Scientist: The target is a bacteriocin immunity protein from Companilactobacillus: MKLNDNSEAKKVLSELYTDMNNAENVDTDGYCKELILSTYNLLDENYSLTHLFGKLKEDKKVLKALDGMGSGEDYMQKIDWMSHNPGFTVE

The starting binder is a nanobody, numbered sequentially along its chain: QVQLVESGGGLVQPRGSLRLSCAASGFISSIILISWYRQAPGKEREMVSTIWFDIDSTNYSDSVKGRFTISRDNAKNTVYLHMNSLKPEDTAVYYCNAYTKYGSPWGQGTQVTVSS

Modelled complex:
Amino acid sequence: MKLNDNSEAKKVLSELYTDMNNAENVDTDGYCKELILSTYNLLDENYSLTHLFGKLKEDKKVLKALDGMGSGEDYMQKIDWMSHNPGFTVE
Amino acid sequence: QVQLVESGGGLVQPRGSLRLSCAASGFISSIILISWYRQAPGKEREMVSTIWFDIDSTNYSDSVKGRFTISRDNAKNTVYLHMNSLKPEDTAVYYCNAYTKYGSPWGQGTQVTVSS
């Protein structure tokens, strides 16, 4: 349940962090990468997955960074799914 | 709360190998991940490799995939960067950085020079 949900969310964030670091001319000021790391840390606190991923989905700089990535649409779908999927919030 | 000390840098021939160490001390339990970065003269600091402490995951920049390996020795609280097939382009100061609950300290850096 919760451990599996957090593990999948952590894996998505770790992959996004790496892919964003490898993408040319994306997130050059580092804002999105720092937000990804702080979100990763908050997964073990009292914040819900839907709340955390909802905030990522609404961040204009995150949207711009994803738009500049070849894998960006895939990450947007994963973020959107985690922000709404009740199967992740089984507690 | 966390201090990082890099070591292992030096002068190496092309296609050679080198192992860098990042020894962590202090509040080790607060560490979420450790990354190696490098900065070549006249260039911006770039990520090289990351190891995530609470999941079994390692990541690499495209420029080092297949040549560098990051690993961790929990008994020594040390993260290693194993660098193989070194190229002159790998010449840089290598830094480790920890992302922790209480801040993101950097080490002092260790110079790697790949001569031709």
């Amino acid at each position: 349940m919760k451990l599996n949900d957090n593990s999948e969310a952590k894996k998505v964030l770790s992959e996004l962090y790496t892919d964003m670091n490898n993408a040319e001319n994306v997130d050059t000021d580092g804002y999105c990468k720092e937000l990804i790391l702080s979100t990763y840390n908050l997964l073990d606190e009292n914040y819900s997955l839907t709340h955390l991923f909802g905030k990522l989905k609404e961040d204009k700089k995150v949207l711009k960074a994803l738009d500049g990535m070849g894998s960006g649409e895939d990450y947007m779908q994963k973020i959107d799914w985690m922000s709404h999927n009740p199967g992740f919030t089984v507690e | 709360q966390v201090q990082l000390v890099e070591s292992g840098g030096g002068l190496v021939q092309p296609r050679g190998s080198l192992r860098l160490s990042c020894a962590a001390s202090g509040f080790i339990s607060s560490i979420i991940l450790i990354s190696w970065y490098r900065q070549a003269p006249g260039k911006e600091r770039e990520m090289v490799s990351t190891i995530w402490f609470d999941i079994d995951s390692t990541n690499y920049s495209d420029s080092v995939k297949g040549r560098f390996t990051i690993s961790r020795d929990n008994a020594k609280n040390t993260v290693y960067l194993h660098m193989n097939s070194l190229k002159p382009e790998d010449t840089a100061v290598y830094y480790c950085n920890a992302y922790t609950k209480y801040g993101s300290p950097w080490g002092q850096g260790t110079q790697v020079t790949v001569s031709s």

Where do they meet?

Colleague: On a helical face of the target, where Tyr17, Leu37 and Tyr40 offer nonpolar surface among polar residues such as Lys10, Ser14, Thr18, Glu34 and Asn41. The structures and all changes in binding are computed, and none is confirmed by measurement. Each candidate is compared with its parent, the best design so far.

Scientist: What does D54S+N59Q do in CDR2? Binder Asp54 forms a salt bridge with target Lys10 and hydrogen-bonds to Tyr40, while binder Asn59 bonds to target Thr18.

Colleague: It is predicted to weaken binding greatly, and no reliable complex emerges. Losing the salt bridge may matter, but the edits cannot be separated.

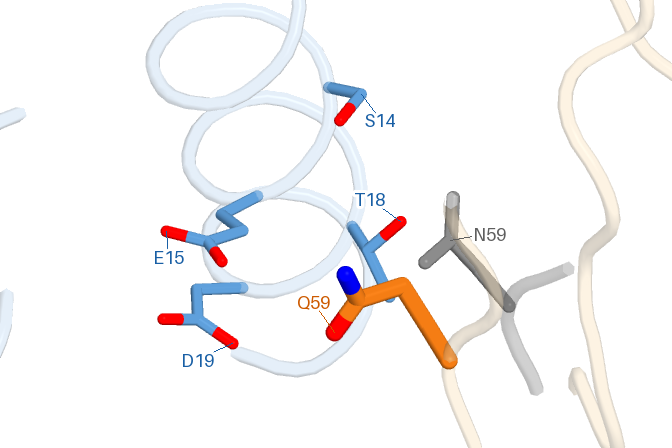
N59Q near target Ser14, Glu15 and Thr18, with the old side chain gray, the new one orange and target residues blue. These views use one predicted model apiece and draw its polar contacts as dashes; only those that persist from model to model count as bonds in the text.

Scientist: And I32T+W52T? Ile32 in CDR1 touches target Tyr40 and Asn41, and Trp52 in CDR2 covers target Ser14, Tyr17, Leu37 and Tyr40.

Colleague: This far outperforms the start in silico and becomes the parent. Binder Thr32 keeps its packing and adds a hydrogen bond to target Asn41, while binder Thr52 touches only target Tyr40. Binder Leu33 now reaches target Tyr17 and Leu37, although binder Asn59 loses its bond to target Thr18 and binder Asp62 leaves target Asn22. Removing the bulky ring may let the loops settle closer, but the credit belongs to the pair.

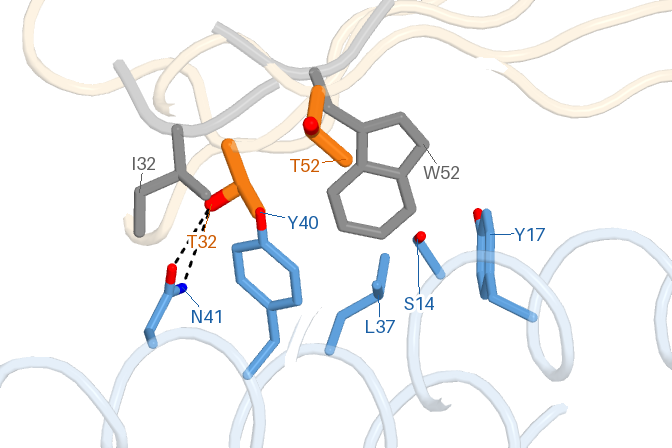
W52T and I32T with target Tyr17, Leu37, Tyr40 and Asn41.

Scientist: What about T32H+L33T+Y99G? Besides those CDR1 contacts, it changes Tyr99 in CDR3, which hydrogen-bonds to target Glu34 and rests against Leu37.

Colleague: The predicted effect is strongly negative, with no dependable placement. Shrinking both side chains that meet target Leu37 plausibly removes too much packing.

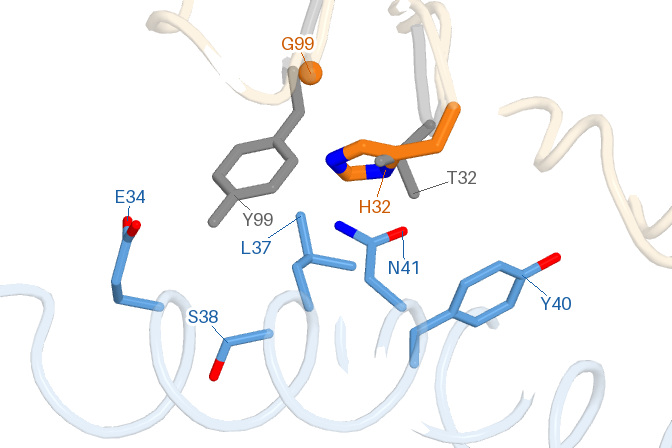
Y99G and T32H overlaid on the parent's pose, near target Glu34, Leu37 and Asn41.

Scientist: How does S57G+N59S+Y99N fare? Ser57 in CDR2 grazes target Lys11 and Ser14. Binder Asn59 now bonds to target Ser14 and touches Glu15 and Thr18, and binder Tyr99 meets target Glu34 and Leu37.

Colleague: It underperforms badly in silico, and its pose is uncertain. All three side chains get smaller, so they may fall short of their partners.

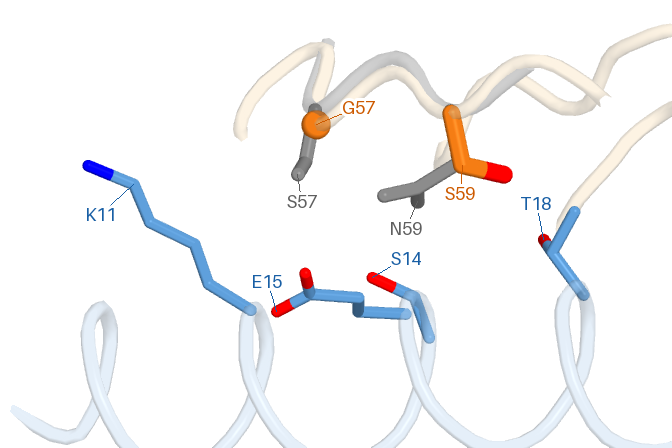
N59S and S57G on the parent's pose, beside target Lys11, Ser14 and Thr18.

Scientist: Suppose that lightly touching serine changes alone, as S57L.

Colleague: That is predicted to strengthen binding, and it is carried forward. Binder Leu57 lies against target Lys10 and Lys11, though binder Thr50 and Asp54 lose packing with target Thr18 and Lys10, respectively. Lysine has a long hydrocarbon stem beneath its charge, which probably suits leucine.

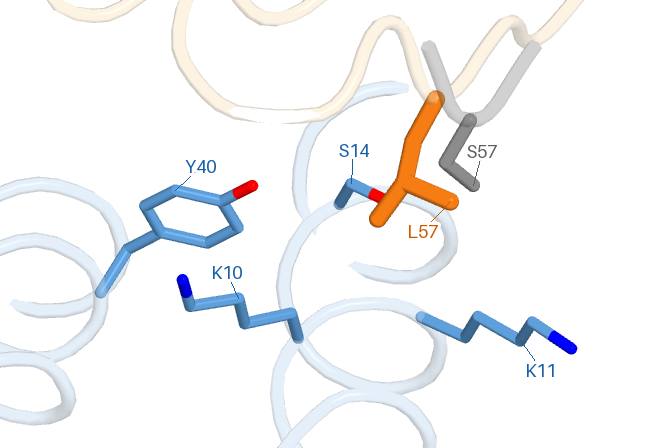
S57L beside target Lys10, Lys11 and Ser14.

Scientist: What of I55T+N59R in CDR2? Binder Ile55 leans on target Lys10, and binder Asn59 bonds to both the backbone and side chain of target Ser14.

Colleague: Binding is predicted to weaken sharply, leaving no trustworthy pose. Arginine may be too long here, and threonine offers less nonpolar surface than isoleucine.

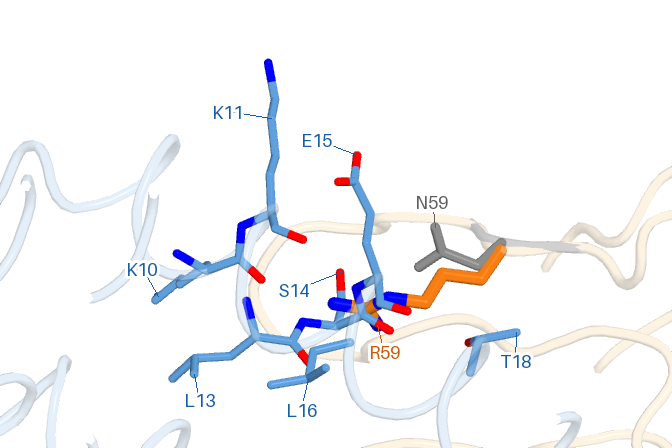
N59R superimposed on the parent's pose, near target Ser14, Glu15 and Thr18.

Scientist: Y99F removes just the hydroxyl from the binder tyrosine that meets target Glu34 and Leu37. What happens?

Colleague: The predicted effect is large and negative. The ring still touches target Leu37 but loses both its bond and its packing with Glu34, and binder Ile55 leaves target Lys10. The hydroxyl may help hold the ring against that glutamate.

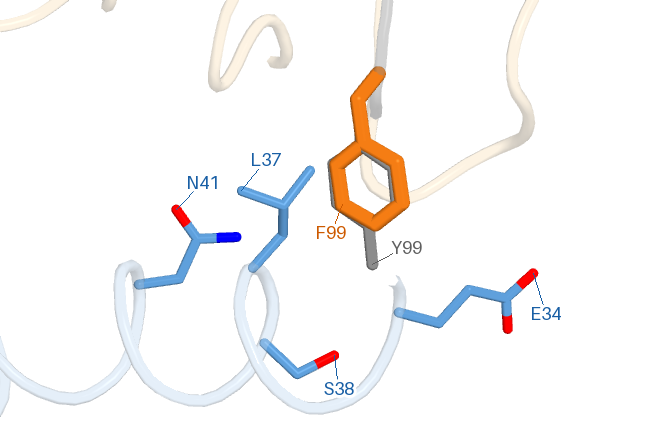
Y99F with target Glu34 and Leu37.

Scientist: And D56G+L57Q? Asp56 in CDR2 has no steady partner, while binder Leu57 rests on target Lys10 and Lys11.

Colleague: In silico it underperforms by a wide margin, without a reliable pose. Polar glutamine may suit the lysine stems poorly, though this candidate does not isolate it.

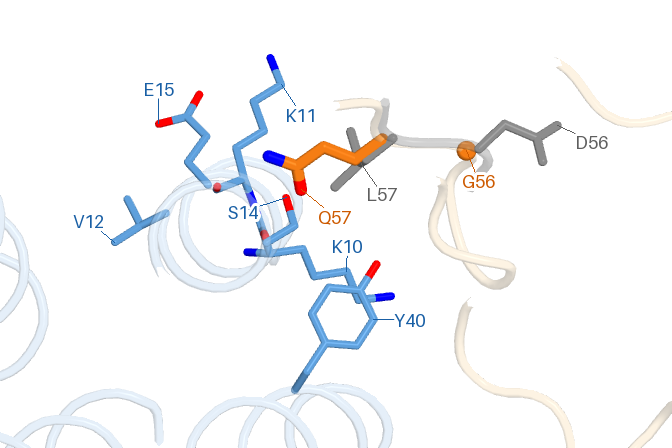
L57Q and D56G placed on the parent's pose, near target Lys10 and Lys11.

Scientist: What about T58Q+Y99F+S104N? Thr58 in CDR2 and Ser104 in CDR3 make no lasting contact, and binder Tyr99 has its bond to target Glu34.

Colleague: Predicted binding is essentially unchanged, so the parent stays. Binder Gln58 and Asn104 find no steady partners. Binder Phe99 lacks the hydrogen bond but here packs against both target Glu34 and Leu37, so that packing may matter more than the bond itself. The contacts do not explain how the accompanying edits compensate.

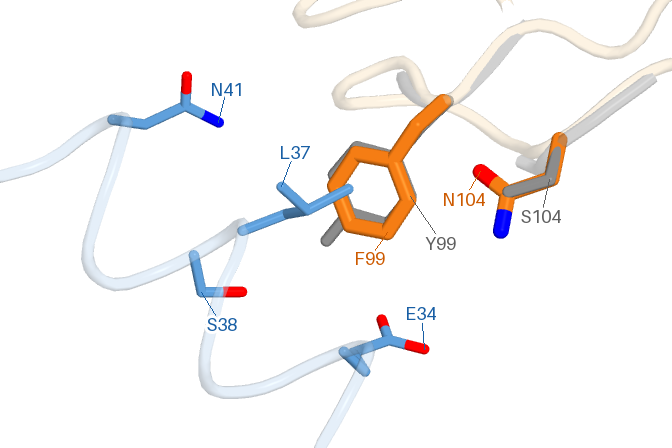
Y99F and S104N, with target Glu34, Leu37 and Ser38.

Scientist: Consider T32Y+S35A+D54W. Binder Thr32 bonds to target Asn41, Ser35 in CDR1 brushes target Tyr17, and binder Asp54 pairs with target Lys10.

Colleague: It is predicted to weaken binding severely, and the complex is unresolved. Two large rings may crowd target Tyr40, and tryptophan cannot form the salt bridge.

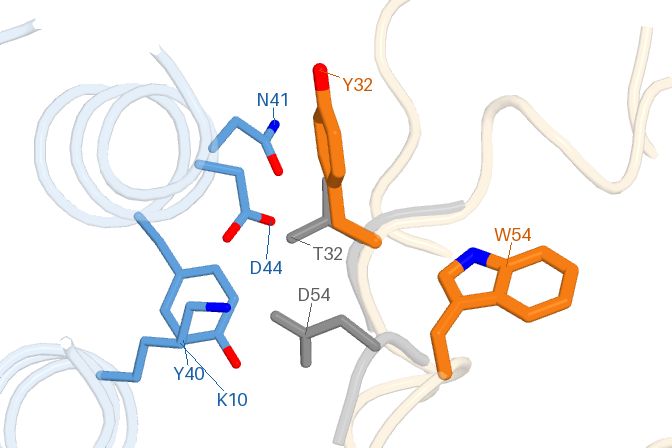
D54W and T32Y overlaid on the parent's pose, with target Lys10, Tyr40 and Asn41.

Scientist: How about T32S+L33D+T52A? Both binder threonines touch target Tyr40, with Thr52 now hydrogen-bonding to it, and binder Leu33 covers target Tyr17 and Leu37.

Colleague: This candidate greatly underperforms in silico, with no clear binding arrangement. A charge on the nonpolar patch is probably costly, and alanine has no hydroxyl to bond with.

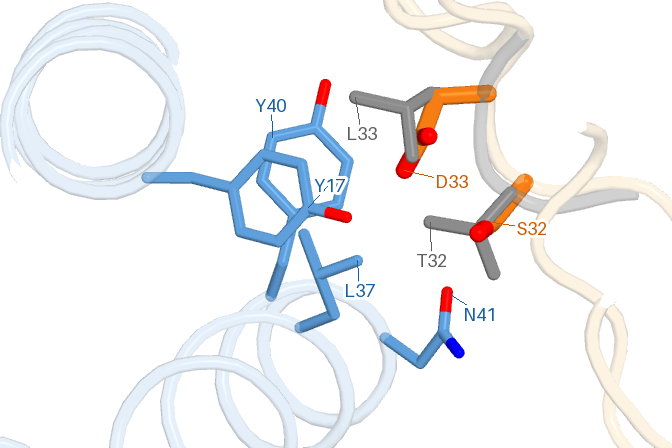
L33D and T32S on the parent's pose, beside target Tyr17, Leu37 and Tyr40.

Scientist: And L33K+N59W+Y99F? The old binder residues meet target Tyr17 and Leu37, Ser14, and Glu34, in that order.

Colleague: The predicted effect is heavily negative, and no pose is convincing. Lysine's charge, tryptophan's bulk and the missing hydroxyl could each contribute.

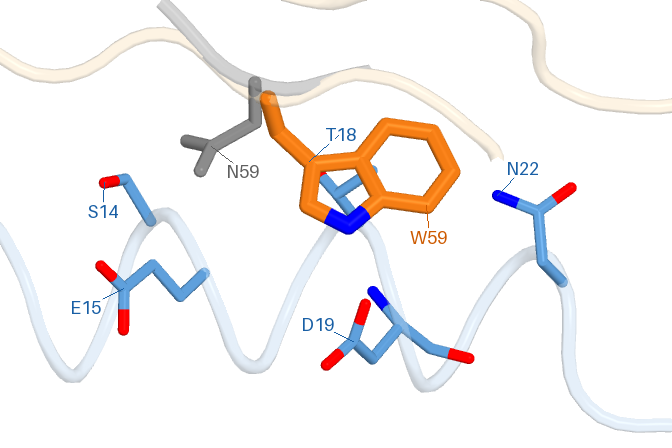
N59W near target Ser14, Glu15 and Thr18.

Scientist: What does T32E+D54E+N59R do? It replaces the binder's polar partners for target Asn41, Lys10 and Ser14.

Colleague: It is predicted to weaken binding a great deal, with the placement left uncertain. Every side chain gets longer, which may spoil close polar contacts even though binder position 54 keeps its charge.

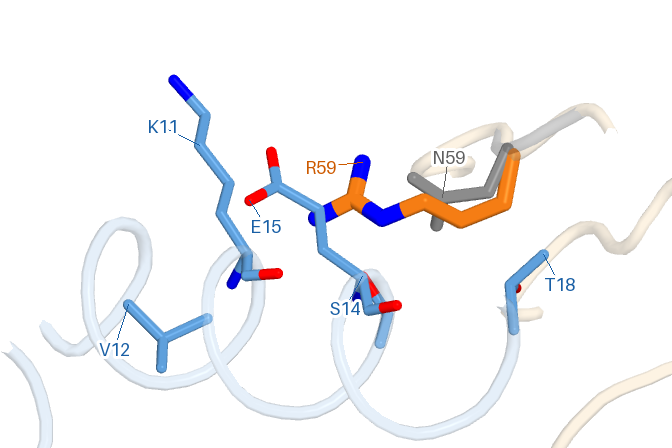
N59R laid over the parent's pose, with target Lys11, Ser14 and Glu15.

Scientist: What about N59H alone? The binder asparagine bonds to the backbone and side chain of target Ser14 and touches Glu15 and Thr18.

Colleague: It underperforms in silico. Histidine touches all three target residues and keeps the side-chain bond to Ser14, but loses the backbone bond. Its ring probably fits this spot less well than the compact amide.

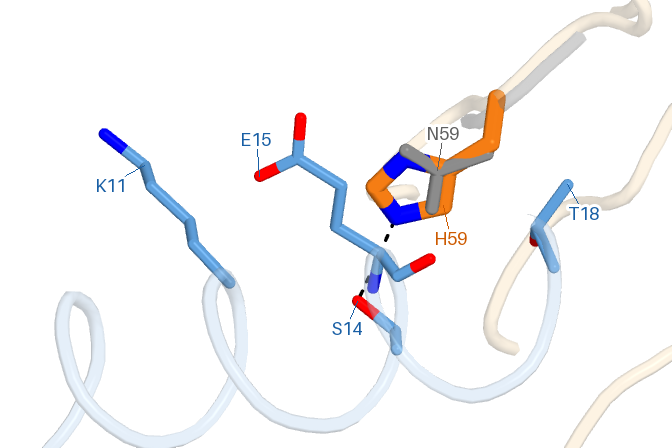
N59H beside target Ser14, Glu15 and Thr18.

Scientist: And T32M+L33W in CDR1? Binder Thr32 meets target Tyr40 and Asn41, and binder Leu33 meets target Tyr17 and Leu37.

Colleague: A large negative effect is predicted, with no credible pose. Both replacements are hydrophobic but may be too big, and methionine gives up threonine's hydroxyl.

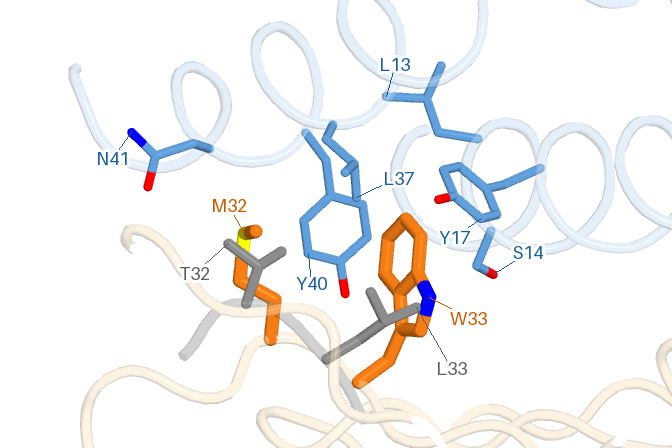
L33W and T32M with target Tyr17, Leu37, Tyr40 and Asn41.

Scientist: How does T50N+D56G+T58Q fare in CDR2? Binder Thr50 touches target Tyr17 and bonds to Thr18, while binder Asp56 and Thr58 have no steady contacts.

Colleague: The predicted effect is positive, and it becomes the parent. Binder Asn50 keeps the bond to target Thr18 but leaves Tyr17, and binder Gly56 and Gln58 remain without partners. Binder Asp54 regains packing against target Lys10, while binder Asn59 loses its contact with target Glu15 and its bond to the Ser14 backbone. The loop may sit more comfortably, but the contacts give no clear reason, and no single edit can take the credit.

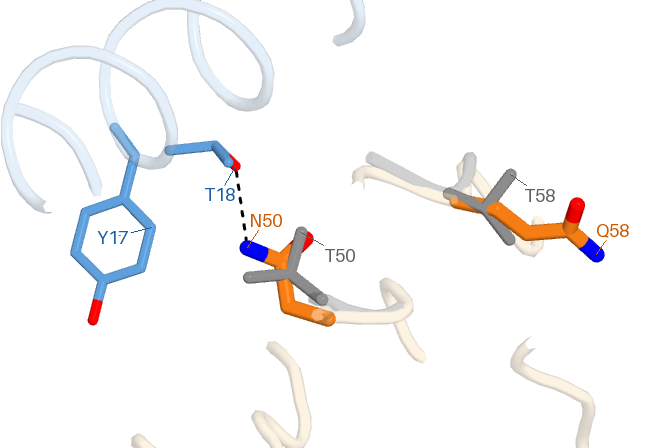
T50N and T58Q, with target Tyr17 and Thr18.

Scientist: Which design is best overall?

Colleague: That one, which carries I32T+T50N+W52T+D56G+S57L+T58Q and far outperforms the start in silico, with a confidently modelled interface: QVQLVESGGGLVQPRGSLRLSCAASGFISSITLISWYRQAPGKEREMVSNITFDIGLQNYSDSVKGRFTISRDNAKNTVYLHMNSLKPEDTAVYYCNAYTKYGSPWGQGTQVTVSS

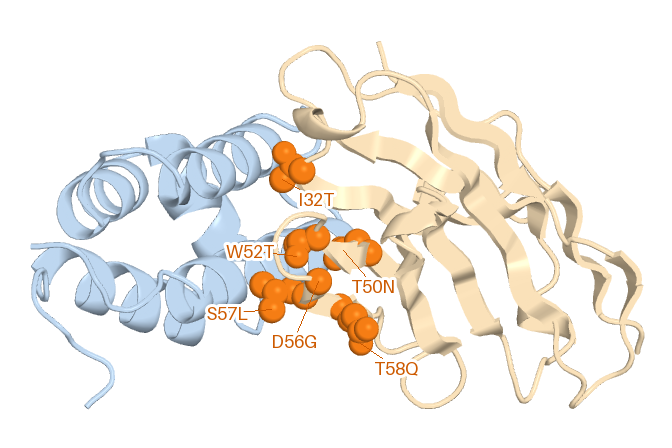
The whole final complex, with the target pale blue, the binder pale orange and side chains that differ from the start as orange spheres.

Scientist: So what does this target want from a binder?

Colleague: The predictions favor modest side chains over target Tyr17, Leu37 and Tyr40: leucine at binder position 33 for packing, and threonines at 32 and 52 that bond to target Asn41 and Tyr40. Around target Lys10 and Lys11, they favor nonpolar binder Ile55 and Leu57, plus the salt bridge from binder Asp54, despite the like charge of target Asp44 nearby.

Compact amides at binder positions 50 and 59 suit target Thr18 and Ser14. Binder position 99 appears to need a ring against target Glu34 and Leu37, with tyrosine more dependable than phenylalanine. From the binder's framework, Tyr37 bonds to target Asn21, and Met47 lies against target Tyr17, Thr18 and Asn21.

The predictions disfavor bulk at binder positions 32, 33 and 59, charge at 33, and small residues at 99. Most of those warnings come from combined edits without reliable poses, so they are less certain than the single-edit preferences for binder Leu57, Asn59 and Tyr99.